# Shaping a nanobody against an MmcQ/YjbR family protein

A glutamate sits at the end of a leucine-rich helix, a negative charge on the edge of a greasy surface. It belongs to an MmcQ/YjbR family DNA-binding protein from Eubacteriales, the target for a 112-residue nanobody. Every structure here is a prediction, and each verdict on binding comes from computed assessment of those structures, with nothing measured.

Target sequence: MNQYPWLDEVLQSKKGCAKDYKAEWGWWRYQVGGKMFAATCQPGPEHKGYDQRELLTLKCEPALAELLRAEYPDIVPGFYTDKRHWISVFLDGAVPDDVLRGLCDRSYALVFGKLTKKLQRAIEAEAT

Starting nanobody: EVQLVESGGGLVQAGGSLRLSCVASGIGPALNVPAWYRQPPGNERDWVATIMTKGIGYADSVKGRFTVSRDNAKNTLYLQMNSLEPEDTATYYCWDILRNIWGQGTLVTVSS

Backbone model:
Amino acid sequence: MNQYPWLDEVLQSKKGCAKDYKAEWGWWRYQVGGKMFAATCQPGPEHKGYDQRELLTLKCEPALAELLRAEYPDIVPGFYTDKRHWISVFLDGAVPDDVLRGLCDRSYALVFGKLTKKLQRAIEAEAT
Amino acid sequence: EVQLVESGGGLVQAGGSLRLSCVASGIGPALNVPAWYRQPPGNERDWVATIMTKGIGYADSVKGRFTVSRDNAKNTLYLQMNSLEPEDTATYYCWDILRNIWGQGTLVTVSS
């Protein structure tokens, strides 16, 4: 059961966000400039350590990711992603709302910041 | 309503030191899960340091030179920056992850 009913709306509200469904893995992806900044999925039982719980996967700086995983039991290494630069958050867990909102914002900013300057400007212009 | 205000930035020679402050103002709880970021000119914001319940973390580029601390009585997060290098030139921001708020930033310029 998802403890964050606001999540989908907040992710889609990010400037230039495109949401799609990857049927091959059962993932909802949230992309900006063609790059994923968030995904939700529910891993199957073959994926030990995820307990078949619904996940939100986000990009994060490696050293901060280590600290977050030590601080919050419901933050784990990113599912099917680069474990150094991604974290997964159990959506039935207890990470505080404001923490998760901040992590969503941070993931978007990291991915957006790696886009070309031309694409960044185009996306920002759409919001005005 | 809580606001974060950074201060202590300025121009300093390479090898010098600066101490940045981030003061939380307004009514409510003090800083929670405080972090420092920096944005070099023309680049994205990079994580610098975080102080949490279970530990303190630093980016590799600043380990041994920077020290983060906080004074809960003053609602203030500090960043002591020693042995500054021109590559440390950036606008420094504090971030309260629990409230998802940022300060306005303070500019640090390190001349060679």

Residues are numbered sequentially along each chain, not by an antibody scheme. The glutamate is the target's Glu71, and the starting nanobody meets it with CDR2, where Thr53 and the backbone of Lys54 form hydrogen bonds. Nanobody Thr50 and Met52 lie along the leucines of the same helix. CDR3 reaches a second target helix around Val99 and Gly102, while framework residues touch the target's Glu61, Arg106 and Lys117.

Each step mutates the best design so far, the incumbent, and is judged against it. Mutations always refer to the nanobody.

Step 1. G57N+I97L is predicted to impair binding. In the starting design, Gly57 of CDR2 only grazes the target's Leu67, while Ile97 of CDR3 rests against its Val99 and Leu103. The variant has no reliable pose, so its new contacts are unknown. Either adding a side chain at 57 or moving the branch point at 97 could be responsible, and the starting design stays.

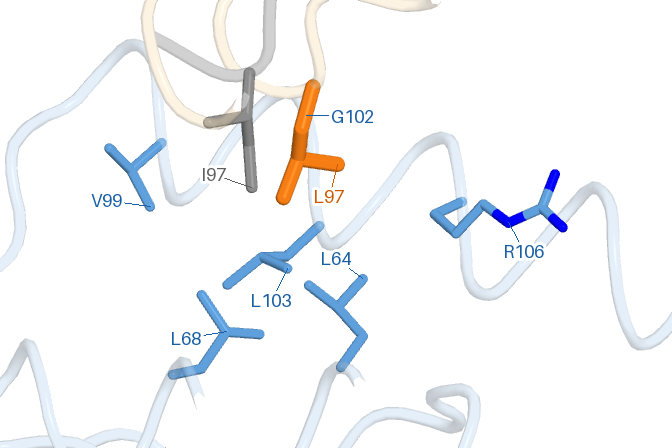
I97L near the target's Leu64, Val99 and Leu103, with the old side chain in gray, the new one in orange and target residues in blue. Only one of the repeated predictions is pictured each time, with dashes for its possible hydrogen bonds; the description keeps to bonds found in a majority of the models.

Step 2. With V33N, predicted affinity increases sharply. Val33 in CDR1 hardly reaches the target's Tyr72, whereas Asn33 hydrogen-bonds to both Glu71 and Tyr72. An amide probably suits this polar edge because it offers partners that valine cannot. The wider interface shifts too: nanobody Trp95 gains contact with the target's Arg106, while Tyr37 lets go of the target's Glu61. This variant becomes the incumbent.

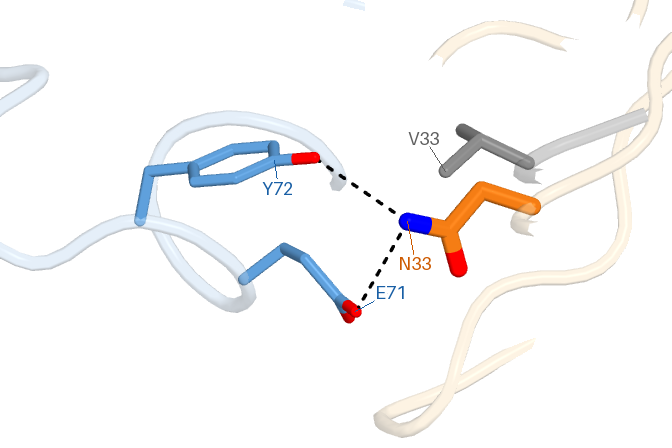
V33N beside the target's Glu71 and Tyr72.

Step 3. N33L is predicted to be severely damaging. Leucine is close to asparagine in size and shape, but its side chain cannot hydrogen-bond to the target's Glu71 or Tyr72. No dependable pose emerges. The comparison suggests that polarity matters at this position, and Asn33 is kept.

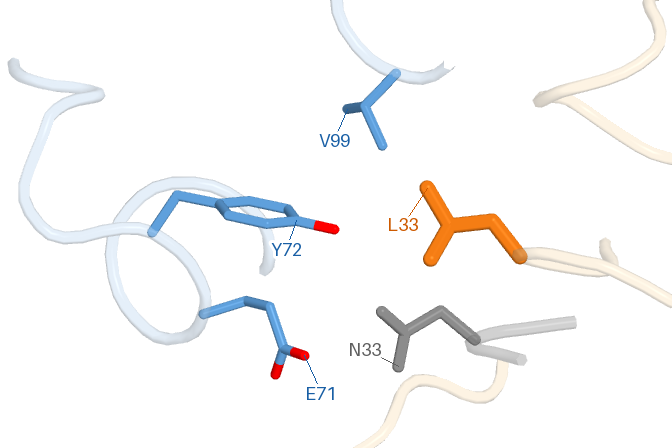
N33L with the target's Glu71, Tyr72 and Val99.

Step 4. The L98I variant is predicted to bind much more weakly. Leu98 of CDR3 leans on the target's Pro96 in the incumbent, and with isoleucine the nanobody cannot be placed with confidence. Isoleucine branches right next to the backbone, which may restrict the loop in a way that leucine does not. The incumbent is unchanged.

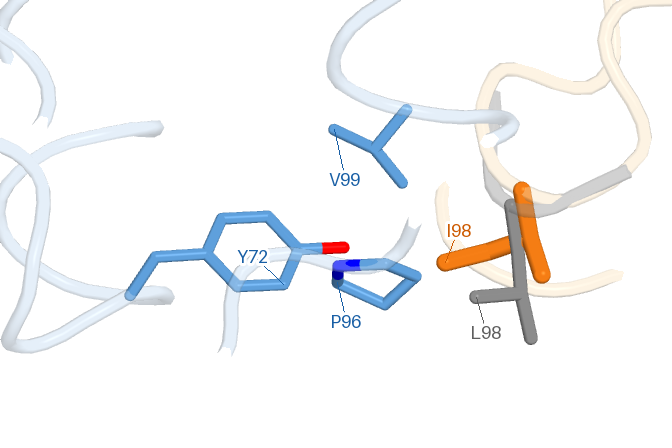
L98I near the target's Tyr72, Pro96 and Val99.

Step 5. Predicted binding is greatly reduced by N100P. Asn100, late in CDR3, sits against the target's Asp98 in the incumbent. Proline removes both the side-chain amide and the backbone NH, and it constrains the chain. Any of these could matter, but the pose is too uncertain to tell, and the mutation is dropped.

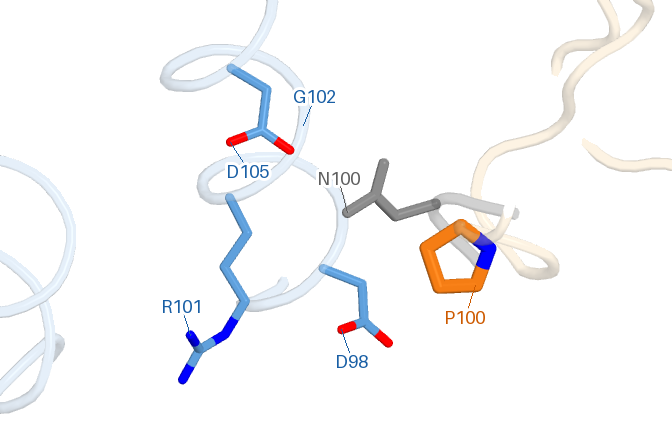
N100P, laid onto the earlier design's pose, near the target's Asp98, Arg101, Gly102 and Asp105.

Step 6. L98G is predicted to be advantageous. The leucine's contact with the target's Pro96 disappears, and Gly98 merely brushes Tyr72, Asp98 and Val99. Elsewhere, nanobody Ile97 loosens from Val99, but Asn33 now nestles against the target's Glu71 and the Lys54 backbone regains its hydrogen bond to that residue. A smaller, more flexible CDR3 may let the other loops settle around the glutamate. The incumbent now carries V33N+L98G.

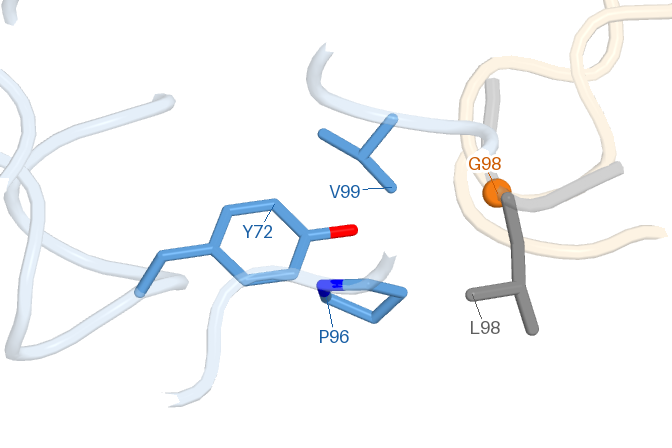
L98G near the target's Tyr72, Pro96 and Val99.

Step 7. Predicted affinity decreases steeply with M52L. Met52 in CDR2 spans the target's Leu67, Leu68 and Glu71, while Leu52 keeps Leu67 and Glu71 but misses Leu68. Methionine's long, unbranched chain seems to reach a part of this helix that the shorter leucine cannot. A restored hydrogen bond from nanobody Tyr37 to the target's Glu61 does not compensate, so Met52 stays.

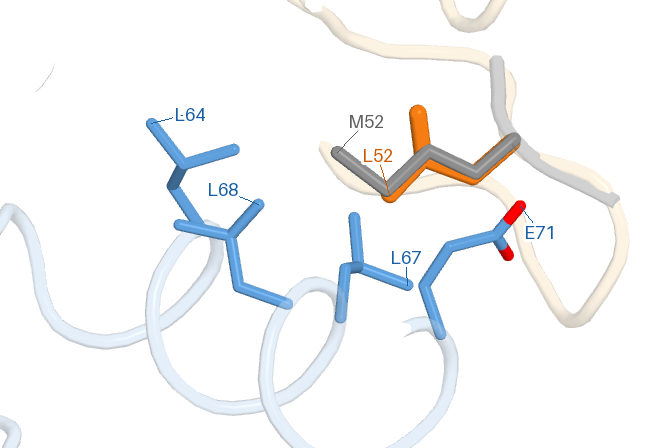
M52L against the target's Leu64, Leu67, Leu68 and Glu71.

Step 8. For T53S+G57F, predicted binding is strongly reduced. Thr53 holds the target's Glu71 through both backbone and side chain, and serine would keep the hydroxyl while losing a methyl group. Phenylalanine puts a large ring where Gly57 skims the target's Leu67. The model gives no trustworthy pose, and the two effects cannot be separated. Neither mutation is retained.

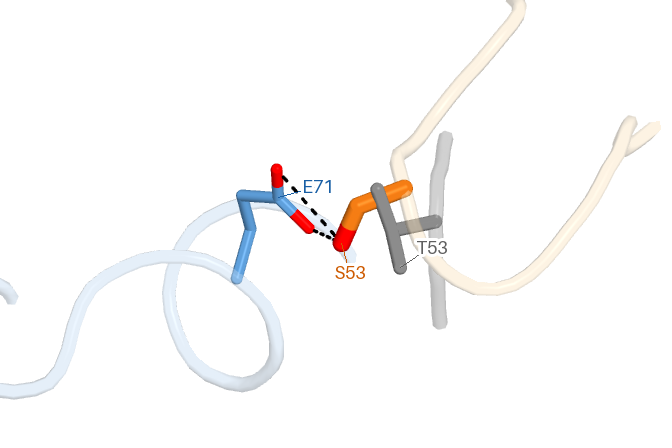
T53S beside the target's Glu71.

Step 9. N33H is predicted to impair binding substantially. Like the asparagine, His33 hydrogen-bonds to the target's Glu71 and Tyr72 and presses against Glu71, and it adds packing on Tyr72. The contacts therefore do not explain the loss. Perhaps the larger ring makes these bonds with poorer geometry, a reminder that more contact need not mean a better fit. Asn33 remains.

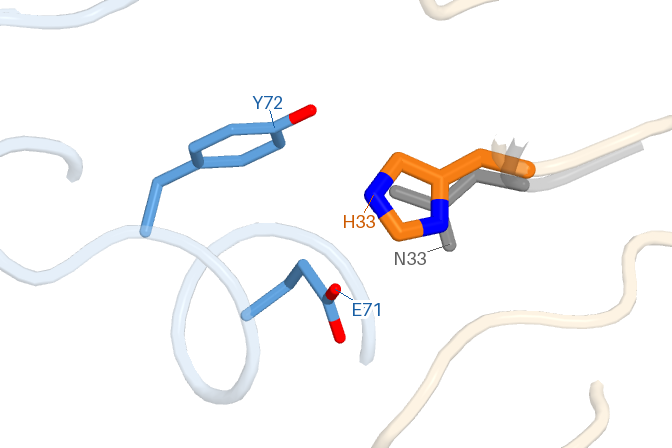
N33H beside the target's Glu71 and Tyr72.

Step 10. The M52F+N100Q variant is predicted to bind far more weakly. A rigid ring replaces the flexible methionine lying over the target's Leu67, Leu68 and Glu71, and the amide next to the target's Asp98 grows by one carbon. Either could disturb a close fit, but no convincing pose is available to inspect. The incumbent holds.

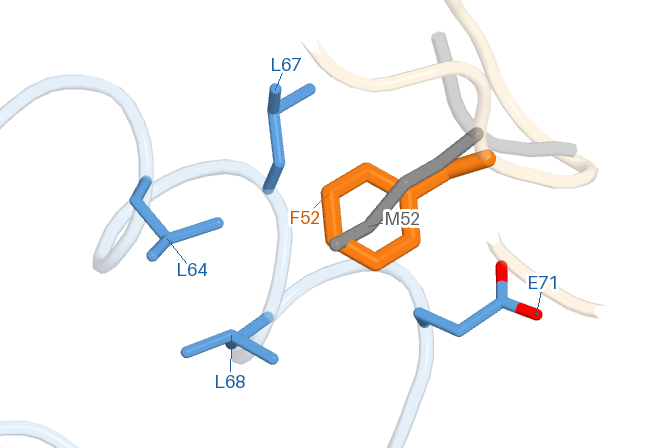
M52F with the target's Leu64, Leu67, Leu68 and Glu71.

Step 11. K54R+G57D is predicted to be highly damaging. Lys54 rests on the target's Ala70 and bonds to Glu71 through its backbone. Arginine preserves the positive charge with a broader tip, while aspartate at 57 would bring a negative charge near the target's hydrophobic Leu67. The placement of the variant is uncertain, and neither mutation can be blamed alone. Both are discarded.

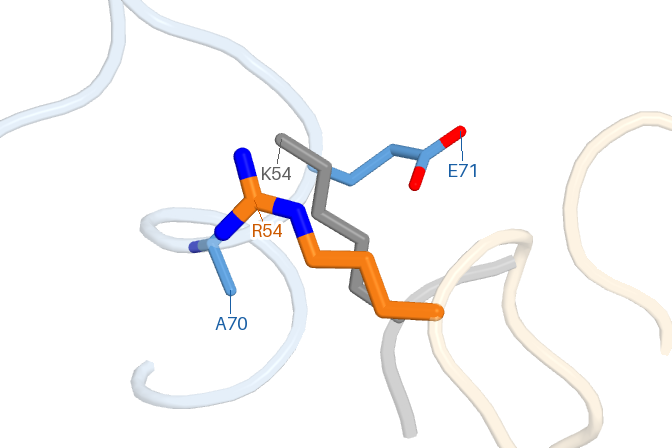
K54R near the target's Ala70 and Glu71.

Step 12. With I97S, predicted affinity decreases markedly. Ile97 now makes only light contact with the target's Leu64, Asp98 and Val99, and serine still grazes the last two. The larger changes are indirect: nanobody Trp95 comes off the target's Gly102 and Arg106, and Asn33 no longer packs against Glu71. Isoleucine may act as a support that positions other interface residues, and it is kept.

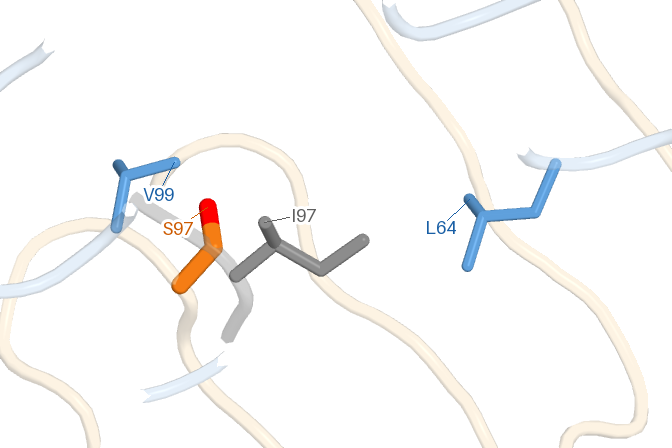
I97S near the target's Leu64 and Val99.

Step 13. N100L is predicted to bind much more weakly than the incumbent. Asn100 touches the target's Asp98, on a stretch of helix that also carries Arg101 and Asp105. A purely hydrophobic side chain plausibly suits these charged surroundings less well than an amide, although there is no reliable pose to confirm it. The asparagine stays.

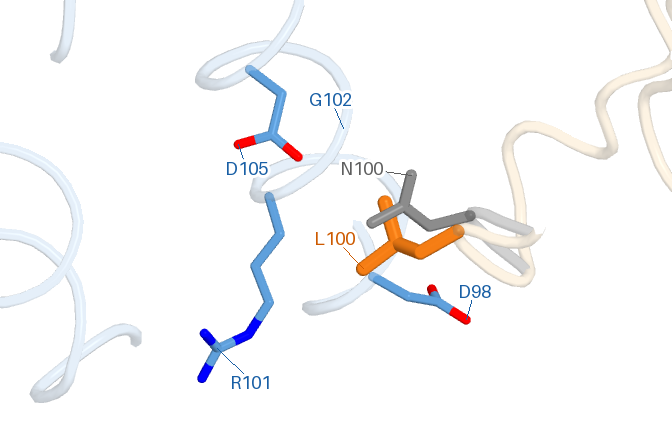
N100L near the target's Asp98, Arg101, Gly102 and Asp105.

Step 14. Predicted binding is heavily reduced by G57Y. Gly57 passes close to the target's Leu67 with little contact, and with tyrosine there the model finds no settled arrangement. Because this mutation stands alone, it points to position 57 itself, which may lack room for a side chain or need glycine's backbone freedom. Either would also fit the paired mutations at this position. Gly57 is retained.

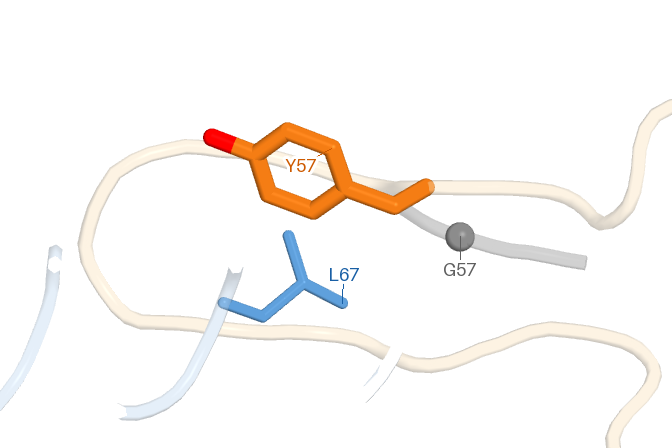
G57Y beside the target's Leu67.

Step 15. N33L, this time on the incumbent containing Gly98, is again predicted to be very damaging. Now there is a pose to read: Leu33 lies against the target's Glu71 and Tyr72, but the hydrogen bonds to them are gone. Nanobody Trp47 also loses the target's Leu64, and gains by Tyr37 and Asn100 do not make up the difference. Packing appears to be a poor substitute for the amide's bonds, so Asn33 stays.

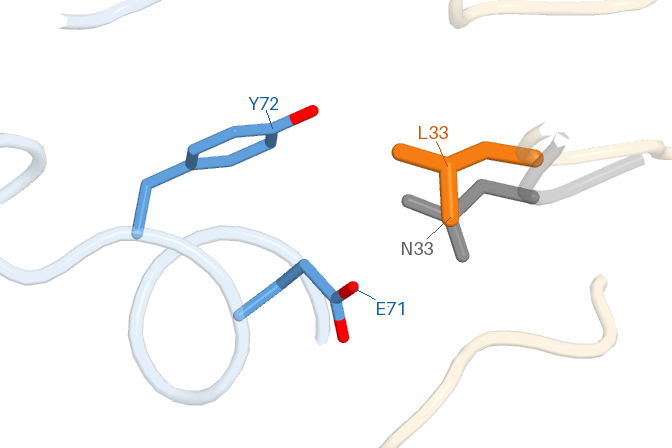
N33L beside the target's Glu71 and Tyr72.

Step 16. W95Q is predicted to impair binding severely. Trp95 of CDR3 covers the target's Gly102 and Arg106, whereas Gln95 makes no lasting contact with the target. A glycine leaves an open patch on a helix, and a broad ring is probably well suited to covering it while meeting the neighboring arginine. Nanobody Ile97 regains packing on the target's Val99, but Asn33 loses its packing on Glu71. The tryptophan is kept.

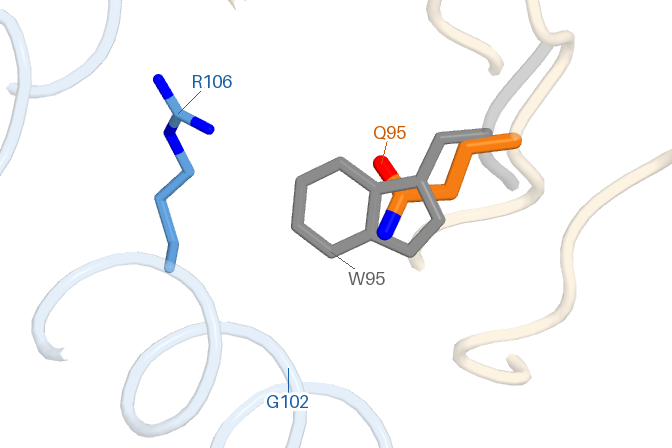
W95Q near the target's Gly102 and Arg106.

Step 17. Predicted affinity decreases drastically with N100D. Aspartate has almost the same shape as asparagine but would place a negative charge against the target's Asp98, with Asp105 nearby. Repulsion is a reasonable guess, though the variant lacks a dependable pose. Since proline and leucine also fare poorly here, the position seems to favor a small, neutral, polar side chain. The incumbent stands.

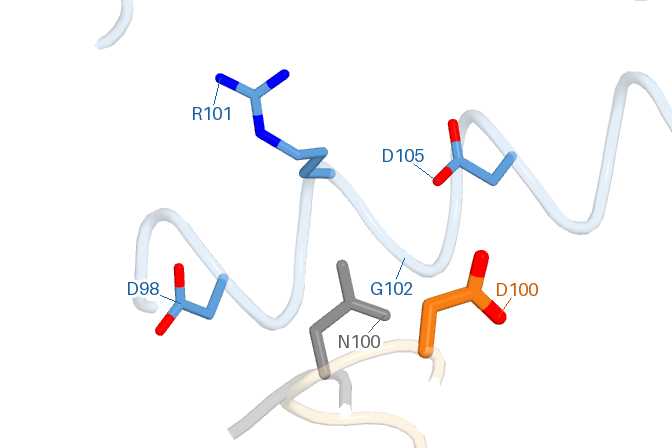
N100D near the target's Asp98, Arg101, Gly102 and Asp105.

Step 18. With P29A+P34A, predicted binding is improved. Neither CDR1 position makes steady contact with the target, as proline or as alanine. The only contact gained lies in CDR3, where Asn100 settles onto the target's Gly102. Removing the prolines might relax the loop around Asn33, but the contacts offer little explanation, and credit cannot go to either mutation alone. Both are carried forward.

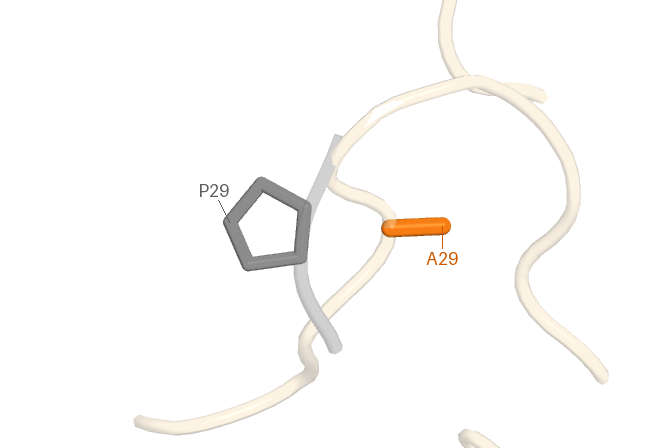
P29A, with no target residue close enough to be drawn.

The best design overall carries P29A+V33N+P34A+L98G. It has a confidently modelled interface and is predicted to bind far more tightly than the starting nanobody.

Final nanobody: EVQLVESGGGLVQAGGSLRLSCVASGIGAALNNAAWYRQPPGNERDWVATIMTKGIGYADSVKGRFTVSRDNAKNTLYLQMNSLEPEDTATYYCWDIGRNIWGQGTLVTVSS

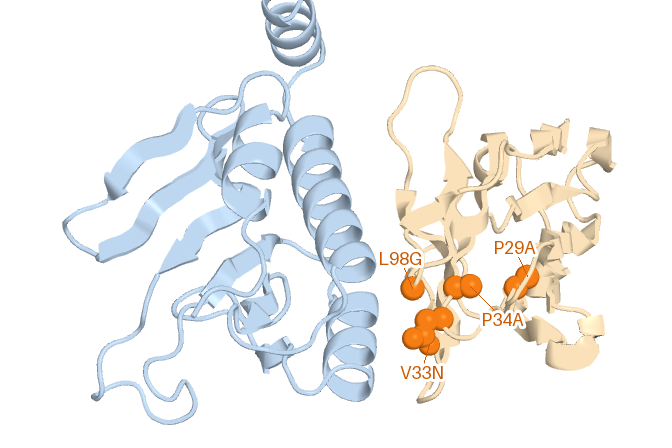
The whole final complex, with the target in pale blue, the nanobody in pale orange and the side chains that differ from the start as orange spheres.

So what does this target want? Above all, the predictions favor hydrogen-bond partners around its Glu71 and Tyr72. The nanobody supplies them with Asn33, Thr53 and the backbone of Lys54. At position 33, a compact amide is preferred to valine, leucine or histidine.

On the hydrophobic part of that helix, the predictions favor the long, flexible Met52, which reaches the target's Leu67 and Leu68. Nanobody Trp47 and Thr50 also cover this helix, though neither is varied here. On the second helix, the preference is for the broad ring of Trp95 over the target's Gly102 and Arg106, and for neutral Asn100 beside its Asp98.

Around these contacts, the models favor hydrophobic support from Ile97, glycine at 57 and 98, and alanine in place of proline at 29 and 34 as a pair. They argue against bulk at 57, a shorter branched chain at 52, small polar replacements at 95 or 97, isoleucine at 98, and proline, leucine or a negative charge at 100.